Q: The target is acetylglutamate kinase from Alphaproteobacteria: MGNSLSMSDYGLPPGLNDIAALAERALHEIPLGQFPSIRELTIAVEDSPDDDMLAELGLSSPWELTGLYKGIPLDQRGIAEWGQEPDQVVLFREPILLEWIESGESLPDLVRTVLIHEIAHHFGFTDEQIEALEQKTRDGAARH

The starting design is a 63-residue minibinder: MRLHAFPFGNGEGPNGPLPDDQRAAFLERFREIDATVPPSDDATRYRLYSEVIREGRAVLAAQ

This is the structural model for those sequences.
């Protein structure tokens, strides 16, 4: 039996733990079999990227960074497999809230989209491929 | 550790981008709510967050 998403289901207003719960639910919906070599993926949520992180990425404003993927680069993945930490996606709550204003999506759908984009971009998917993946996932859930 | 950014929401959503000064102002509104409303007062936090979202979308609709 599936649950409908509502404000009471996720402990609104959206705090760090609320966004983490939305992201964990979304992770179970993503067809990870399309992404080579993901062994295990964890999710962390932070309020905002810090200034050092923005500077390293060449960004000037925190809303430019809704998430990031921490993992071994694909060209190094076969070298240091033993004892390696799981890959991690970090989501940034405050930039996500601003996207929530701008996108017109529900918060659960937005979090799922950000998570998909971070994972797919890490594995070299184009924006067009990412959009097709999002559409297939949405169509599969909604079609009769 | 590898970092990469995906700037989701650079004005490509259906509502369009907020001007940067409005983005900064709305971000400060979220931070003020977090700093002033007790964590146990979910109803007030929910109303205030929803109001910020509604106000931001109204600004976009007026553009």
């Amino acid at each position: 039996m599936g649950n409908s998403l509502s404000m009471s289901d996720y402990g609104l207003p959206p705090g760090l733990n609320d966004i983490a719960a939305l992201a964990e639910r979304a992770l179970h919906e993503i067809p990870l079999g399309q992404f080579p070599s993901i062994r295990e993926l964890t999710i962390a949520v932070e309020d905002s990227p810090d200034d050092d992180m923005l500077a390293e990425l060449g960004l000037s404003s925190p809303w430019e960074l809704t998430g990031l993927y921490k993992g071994i680069p694909l060209d190094q993945r076969g070298i240091a497999e033993w004892g390696q930490e799981p890959d991690q996606v970090v989501l940034f709550r405050e930039p996500i809230l601003l996207e929530w204003i701008e996108s017109g999506e529900s918060l659960p759908d937005l979090v799922r989209t950000v998570l998909i984009h971070e994972i797919a971009h890490h594995f070299g998917f184009t924006d067009e491929q990412i959009e097709a993946l999002e559409q297939k996932t949405r169509d599969g859930a909604a079609r009769h | 550790m590898r970092l990469h950014a995906f700037p989701f929401g650079n004005g490509e959503g259906p509502n369009g981008p907020l001007p940067d000064d409005q983005r900064a102002a709305f971000l400060e509104r979220f931070r003020e709510i977090d700093a002033t409303v007790p964590p146990s007062d979910d109803a007030t936090r929910y109303r205030l967050y929803s109001e910020v979202i509604r106000e931001g979308r109204a600004v976009l609709a007026a553009q």

How does it sit?

A: All structures and binding effects here are computed, not measured. The binder's two helices rest against the target helix spanning Arg93 to Glu102. Binder Phe26, Leu27, Phe30, Tyr49 and Ile53 cover its hydrophobic face, flanked by salt bridges. The binder's first helix also meets target Trp63, its second reaches the target loop around Pro13, and its opening strand lies by target Lys70.

Q: The first step is Arg2Tyr+Phe8Asn. Binder Arg2 touches target Pro73, and Phe8 lies against target Glu99, Leu110, Val114 and their neighbours. How does affinity compare with the parent sequence, the best design so far?

A: The predictions match closely, so the parent stays. Tyr2 forms a backbone hydrogen bond with target Gly71, and Asn8 hydrogen-bonds to target Glu99 and Glu102. Polar contacts may offset the lost packing.

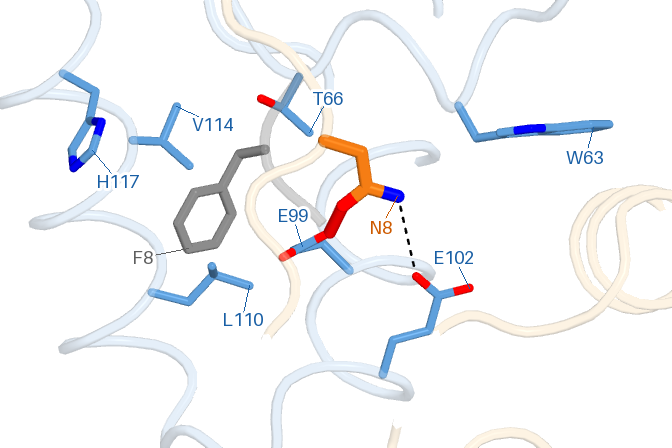
Phe8Asn near target Glu99, Glu102 and Val114, with the old side chain gray, the new one orange and target residues blue. The close-ups each come from a single predicted structure, whose polar contacts are dashed; a bond that most other predictions lack is treated as absent in the text.

Q: In Pro17Arg+Ser50Asn, the old residues only graze target Glu102 and Met7, respectively. Does this variant hold on more tightly?

A: The prediction is yes, and it becomes the parent sequence. Arg17 still only grazes target Glu102 and Asn50 has no lasting partner, so the contacts do not explain the gain.

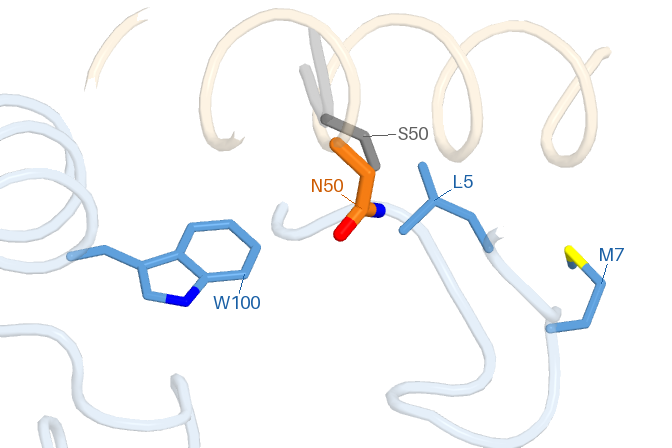
Ser50Asn near target Leu5, Met7 and Trp100.

Q: Binder Leu3 rests on target Lys70, and Asp42 on target Leu12 and Pro13. How does Leu3Trp+Asp42Val affect the favourability of binding?

A: It is predicted to be about the same, and neither replacement is kept. Trp3 adds target Leu68, while Val42 lets go of Leu12 and Pro13, so the changes may cancel.

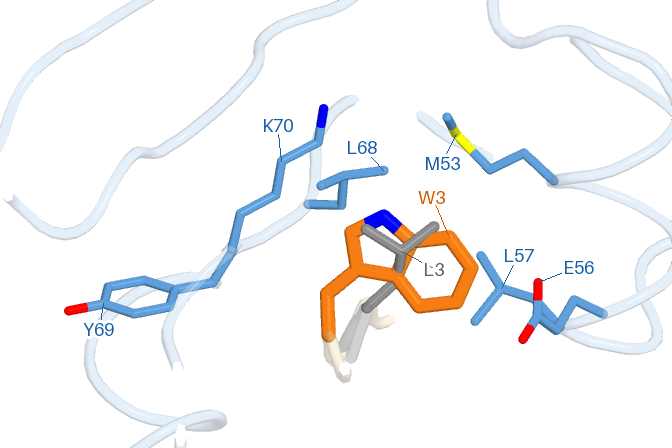
Leu3Trp near target Leu68 and Lys70.

Q: Asp42His+Ile53Val changes that aspartate again, plus a second-helix residue lying on target Trp100 and Ile101. Which way does binding move?

A: Sharply upward in the predictions, and both replacements carry forward. His42 touches target Pro13, and Val53 keeps both hydrophobic partners. A smaller side chain may seat the helix better, or losing the charge may suit the loop; neither effect is isolated.

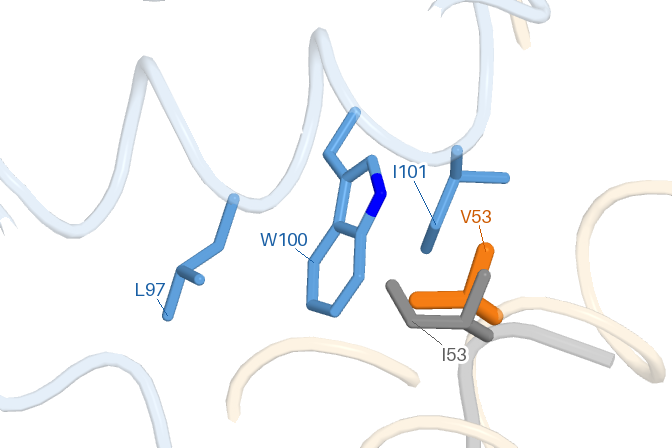
Ile53Val near target Leu97, Trp100 and Ile101.

Q: Binder Arg23 lies on target Trp63 and Leu98 and forms a salt bridge with Glu102, while binder Ala43 has no steady partner. What is the consequence of Arg23Lys+Ala43Glu?

A: Essentially unaltered predicted binding, so the parent stands. Lys23 preserves those contacts, suggesting that either long, positive side chain serves. Glu43 stays clear of the target, and binder Arg17 gains salt bridges to target Glu99 and Glu102.

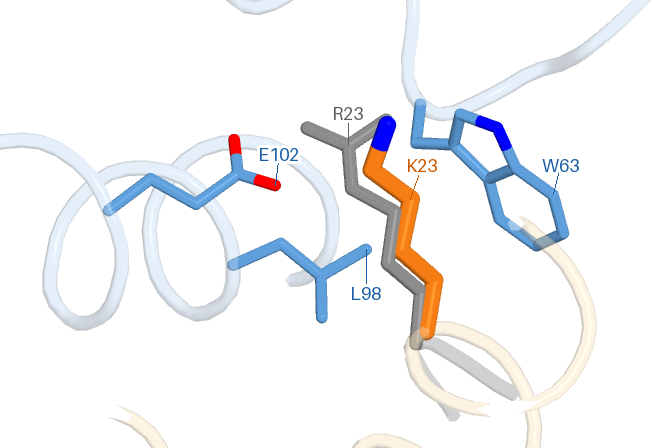
Arg23Lys near target Trp63, Leu98 and Glu102.

Q: Leu18Ala+Arg23Ser replaces the same arginine and a loop leucine that touches target Glu102 and hydrogen-bonds to it through its backbone. Before I order it, does it hurt?

A: Yes, predicted binding suffers greatly, and it is dropped. The binder shifts, Ala18 loses contact, and Ser23 keeps only target Leu98. Releasing Glu102 at both positions probably matters.

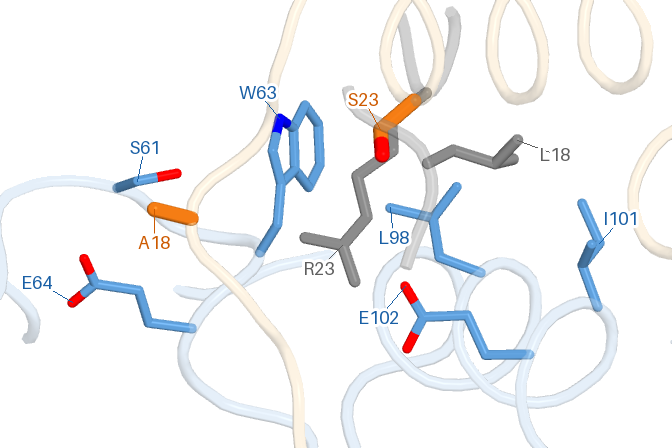
Leu18Ala+Arg23Ser near target Trp63, Leu98 and Glu102.

Q: Binder Tyr49 touches target Pro14 and Leu97 and hydrogen-bonds to Arg93; binder Val53 sits on target Trp100 and Ile101. How does Tyr49Lys+Val53Tyr compare with the parent sequence?

A: Its predicted affinity falls far short, and it is discarded. No reliable arrangement emerges, so the new contacts are unknown. Charge and extra bulk may both disrupt this hydrophobic patch.

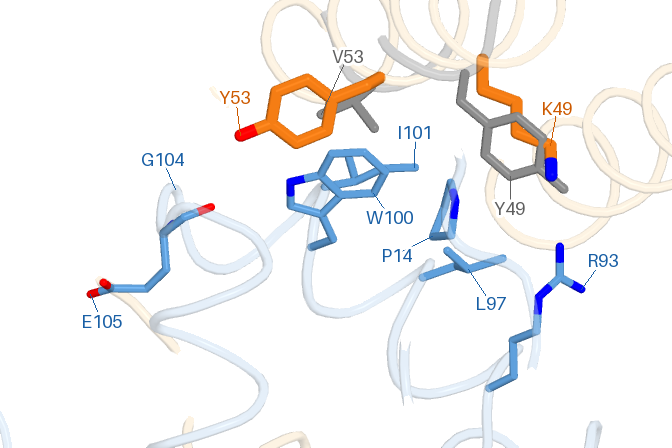
Tyr49Lys+Val53Tyr laid onto the earlier pose, near target Leu97, Trp100 and Ile101.

Q: Binder Leu3 now touches target Glu56, Leu57, Leu68 and Lys70, and binder Arg45 touches target Pro13. Does Leu3Val+Arg45Asn grip more tightly?

A: Seemingly not; the modelled grip stays similar, and the parent remains. Val3 keeps only target Lys70 and Asn45 still meets target Pro13, so the leucine's wider packing looks dispensable.

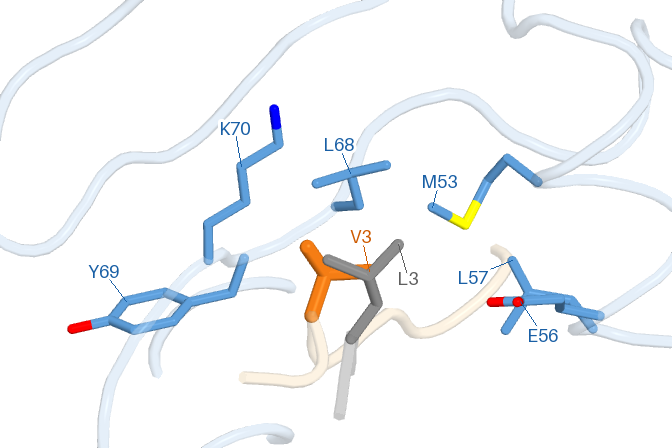
Leu3Val near target Glu56, Leu57, Leu68 and Lys70.

Q: Tyr49Val+Arg57Tyr replaces the tyrosine on target Leu97 and an arginine that hydrogen-bonds to the target backbone at Trp100, Ile101 and Glu105. What happens to the favourability of binding?

A: It goes down steeply in the predictions, so neither is kept. The binder cannot be placed with confidence. Plausibly, valine covers too little surface, and tyrosine cannot reproduce arginine's hydrogen bonds at the target helix's end.

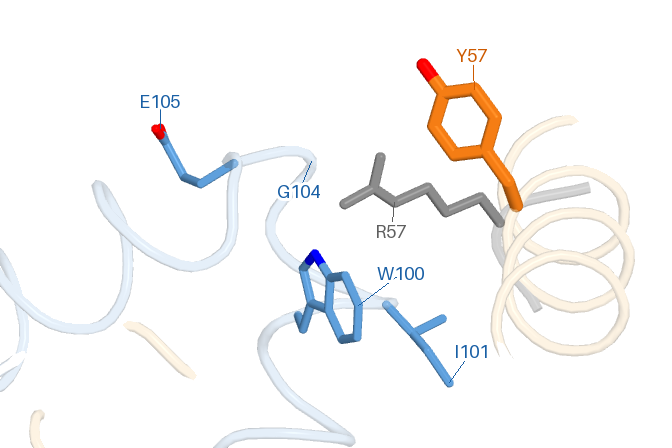
Arg57Tyr laid onto the earlier pose, near target Trp100, Ile101 and Glu105.

Q: Binder His42 meets target Pro13, Tyr46 covers target Gly11 and Leu12, and Gly56 skims target Ile101. In which direction does His42Asn+Tyr46Ala+Gly56Leu move binding?

A: Far downward, as computed, and the parent stays. Asn42 grazes target Leu12, Ala46 rests on it, and Leu56 reaches target Ile101. However, binder Phe26 loses target Ile101 and Phe30 loses target Leu97, so the added leucine may displace better packing.

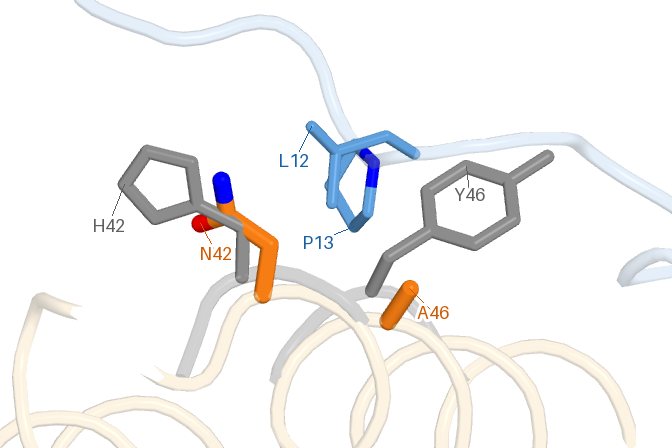
His42Asn+Tyr46Ala near target Leu12 and Pro13, with the old binder laid onto the new pose.

Q: Binder Met1 touches target Gly71, which Arg2 now only brushes. How would you summarise Met1Tyr+Arg2Met?

A: Predicted binding is much the same, and the pair is left behind. Tyr1 skims target Ile72, Met2 meets target Pro73, and binder His4 gains a hydrogen bond to target His122. This tip of the binder seems tolerant.

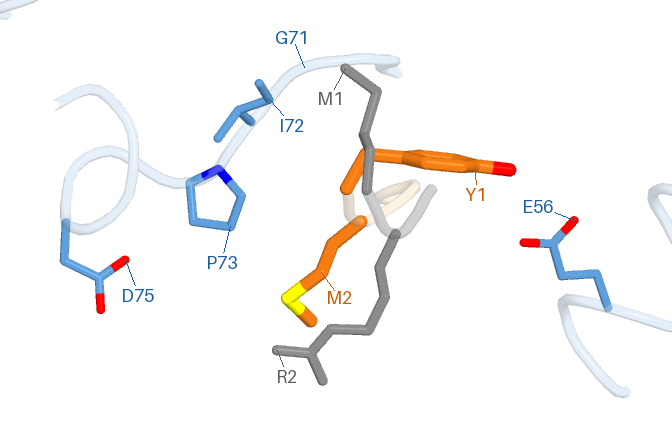
Met1Tyr+Arg2Met near target Gly71, Ile72 and Pro73.

Q: Binder His4 touches target His122, Gly9 grazes target Glu99 and Glu102, and Arg57 holds the target helix's end. Would ordering His4Asn+Gly9Asn+Arg57Phe cost me binding?

A: Yes, a large loss is predicted, so it is set aside. There is no dependable pose to read. Losing Arg57 again accompanies a steep drop, which implicates its hydrogen bonds without isolating them.

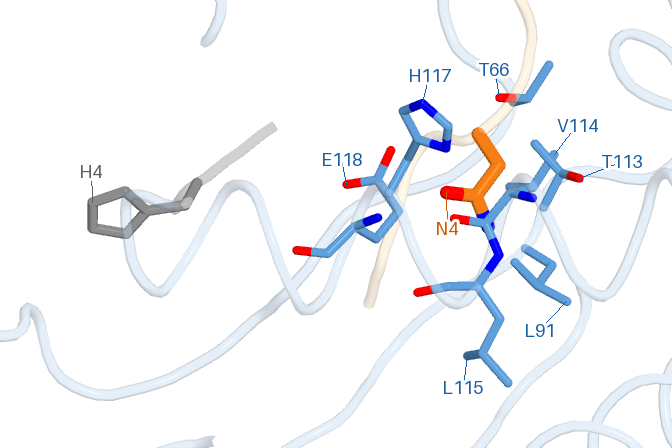
His4Asn laid onto the earlier pose, near target Val114, His117 and Glu118.

Q: Binder Ala5 lightly brushes the target around Leu65, Phe8 occupies the patch by target Val114, and Tyr46 covers target Gly11 and Leu12. How does Ala5Leu+Phe8Leu+Tyr46Asp compare in affinity?

A: It is predicted to outperform the parent sequence and takes its place. In a shifted pose, Leu5 meets target Glu64 and Leu65, while Leu8 keeps only target Glu99. Asp46 hydrogen-bonds to the backbone of target Leu16 and Asn17, and binder His42 gains target Pro14 and Gly15. A short carboxylate suits exposed backbone amides, which may explain the gain, though the replacements share the credit.

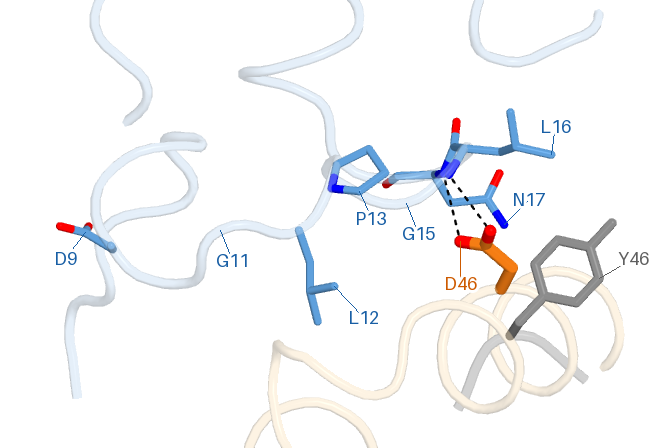
Tyr46Asp near target Gly15, Leu16 and Asn17.

Q: Binder His42 now hydrogen-bonds to the backbone of target Pro13 and Gly15, beside the bonds from Asp46. How does His42Asp+Asp46Tyr affect favourability?

A: The computed favourability goes down, and the parent stands. The pose shifts, with Asp42 on target Leu12 and Pro13 and Tyr46 on target Gly11 and Leu12. Packing alone seems a poor substitute for those hydrogen bonds.

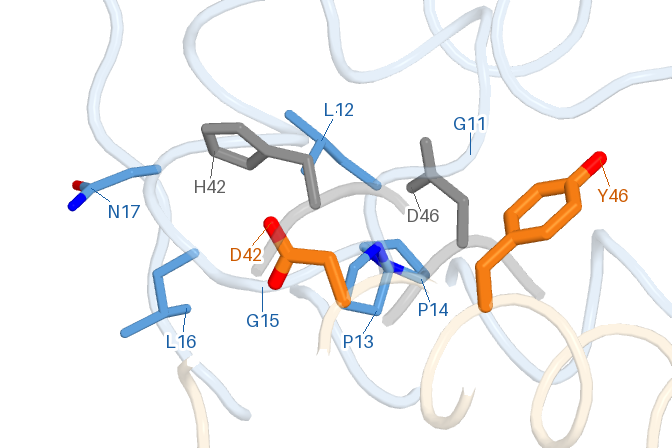
His42Asp+Asp46Tyr along the target from Gly11 to Asn17.

Q: Binder Glu12 has no steady partner, Asp46 holds the target loop, and Asn50 now rests on target Trp100. Which way does Glu12Asp+Asp46Tyr+Asn50Ser take binding?

A: Strongly downward in the predictions, so it is not kept. Asp12 and Ser50 make no lasting contact, Tyr46 returns to target Gly11 and Leu12, and binder His42 loses target Pro14 and Gly15. Weakening the loop and Trp100 contacts together may compound the cost.

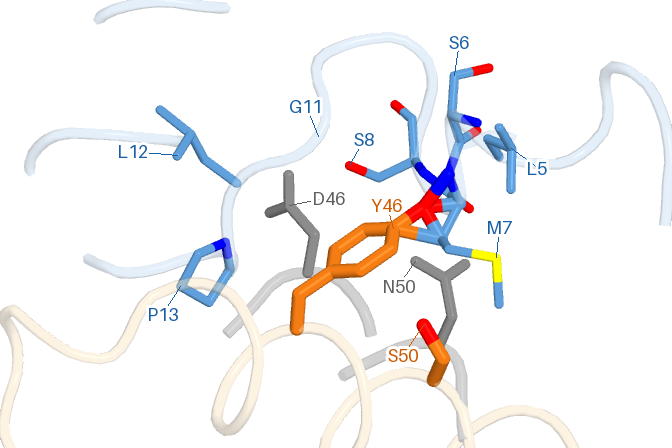
Asp46Tyr+Asn50Ser near target Met7, Gly11 and Leu12.

Q: Binder Leu5 sits on target Glu64 and Leu65, and Leu60 on target Glu102. What is the consequence of Leu5Phe+Leu60Phe?

A: Greatly reduced predicted binding, and both leucines stay. Phe5 moves to target Leu59, while Phe60 remains on target Glu102. The larger rings may force the accompanying shift, in which binder His42 and Asp46 lose target Gly15.

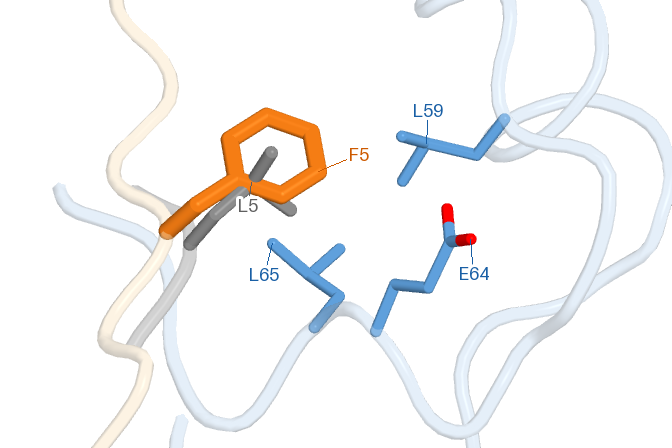
Leu5Phe near target Leu59, Glu64 and Leu65.

Q: Binder Phe30 spans target Leu97 and Ile101, and Ser40 just reaches target Leu12. Before Phe30Leu+Ser40Tyr goes on my order sheet, does it hurt?

A: Yes, binding is expected to suffer badly, and the parent remains. Leu30 keeps only target Leu97, Tyr40 finds no stable partner, and the binder shifts and loses loop contacts. Leucine may be too small to bridge the patch.

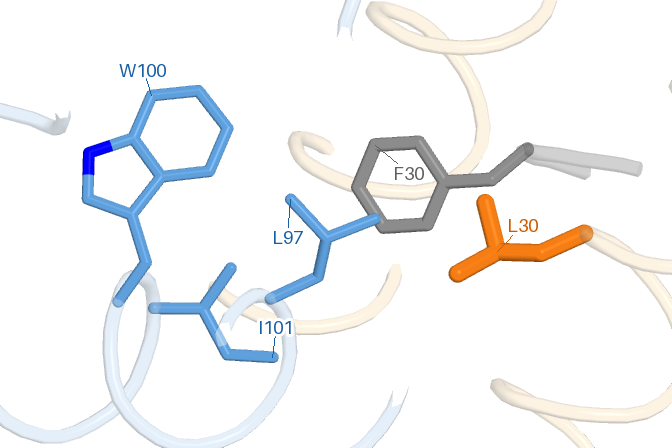
Phe30Leu near target Leu97, Trp100 and Ile101.

Q: Binder Leu8 touches target Glu99, and the binder's own Pro14 skims target Glu102 to Gly104. How does Leu8Arg+Pro14Gln compare with the parent sequence?

A: It falls short in predicted affinity and is dropped. Arg8 meets target Ser103 without forming a salt bridge, and Gln14 has no steady contact. An altered binder loop may cause the shift that takes binder His42 and Asp46 off target Gly15.

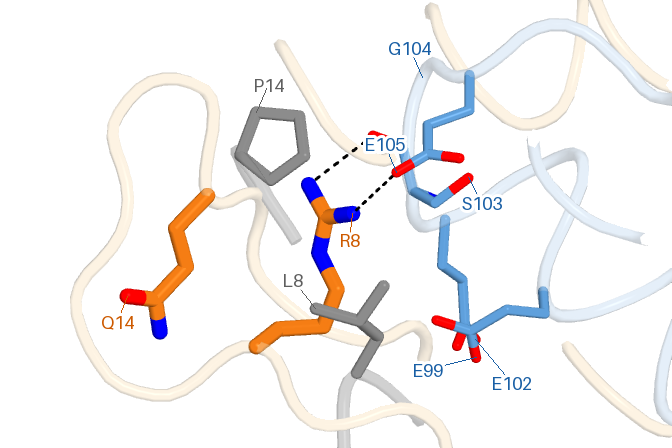
Leu8Arg+Pro14Gln near target Glu99, Glu102 and Ser103.

Q: Asp46Tyr+Asn50Ser+Val53Ile restores starting residues where the binder touches the target loop, Trp100 and Ile101. Does it hold more tightly?

A: Seemingly not; its modelled grip loosens greatly, and it is not adopted. Tyr46 hydrogen-bonds to the backbone of target Ser6 and Met7 instead, Ser50 leaves target Trp100, and Ile53 keeps valine's partners. Binder Tyr49 also loses target Trp100, suggesting that these positions work together.

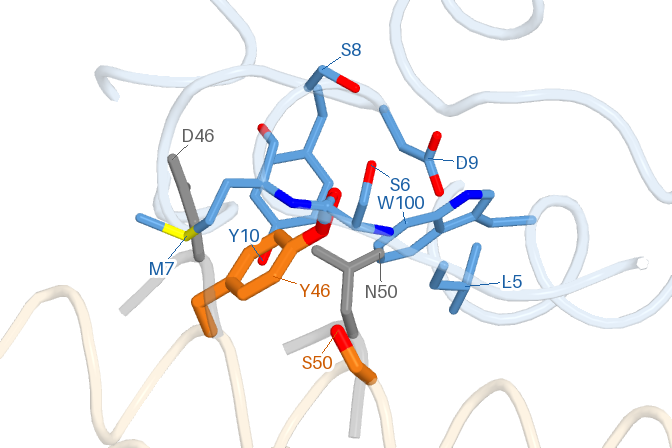
Asp46Tyr+Asn50Ser near target Ser6, Met7 and Trp100.

Q: Which design comes out best?

A: The one carrying Ala5Leu+Phe8Leu+Pro17Arg+Asp42His+Tyr46Asp+Ser50Asn+Ile53Val. Its interface is confidently modelled, and it is predicted to bind far better than the start: MRLHLFPLGNGEGPNGRLPDDQRAAFLERFREIDATVPPSDHATRDRLYNEVVREGRAVLAAQ

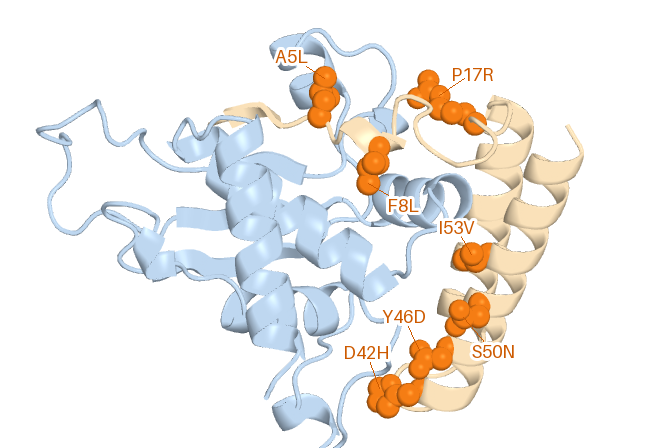
The whole final complex, with the target pale blue, the binder pale orange and side chains that differ from the start as orange spheres.

Q: What does this target want from a binder?

A: The predictions favour hydrophobic cover for target Leu97, Leu98, Trp100 and Ile101, supplied by binder Phe26, Leu27, Phe30, Tyr49 and a compact Val53, with Asn50 alongside. Around that core, they favour a long positive side chain at binder position 23 for target Glu102, and Arg57 for the backbone at the target helix's end. Binder Arg31 and Asp34 pair with target Glu94 and Arg93, though neither is varied.

For the target loop from Pro13 to Asn17, they favour hydrogen-bonding side chains, as in binder His42 and Asp46. The binder's first three positions appear tolerant.

Because the replacements come in groups, individual blame is uncertain. Still, the predictions argue against shrinking binder positions 18, 23, 30 or 49, putting aromatic rings at 5, 53, 57 or 60, and restoring tyrosine at 46 once the target loop is engaged.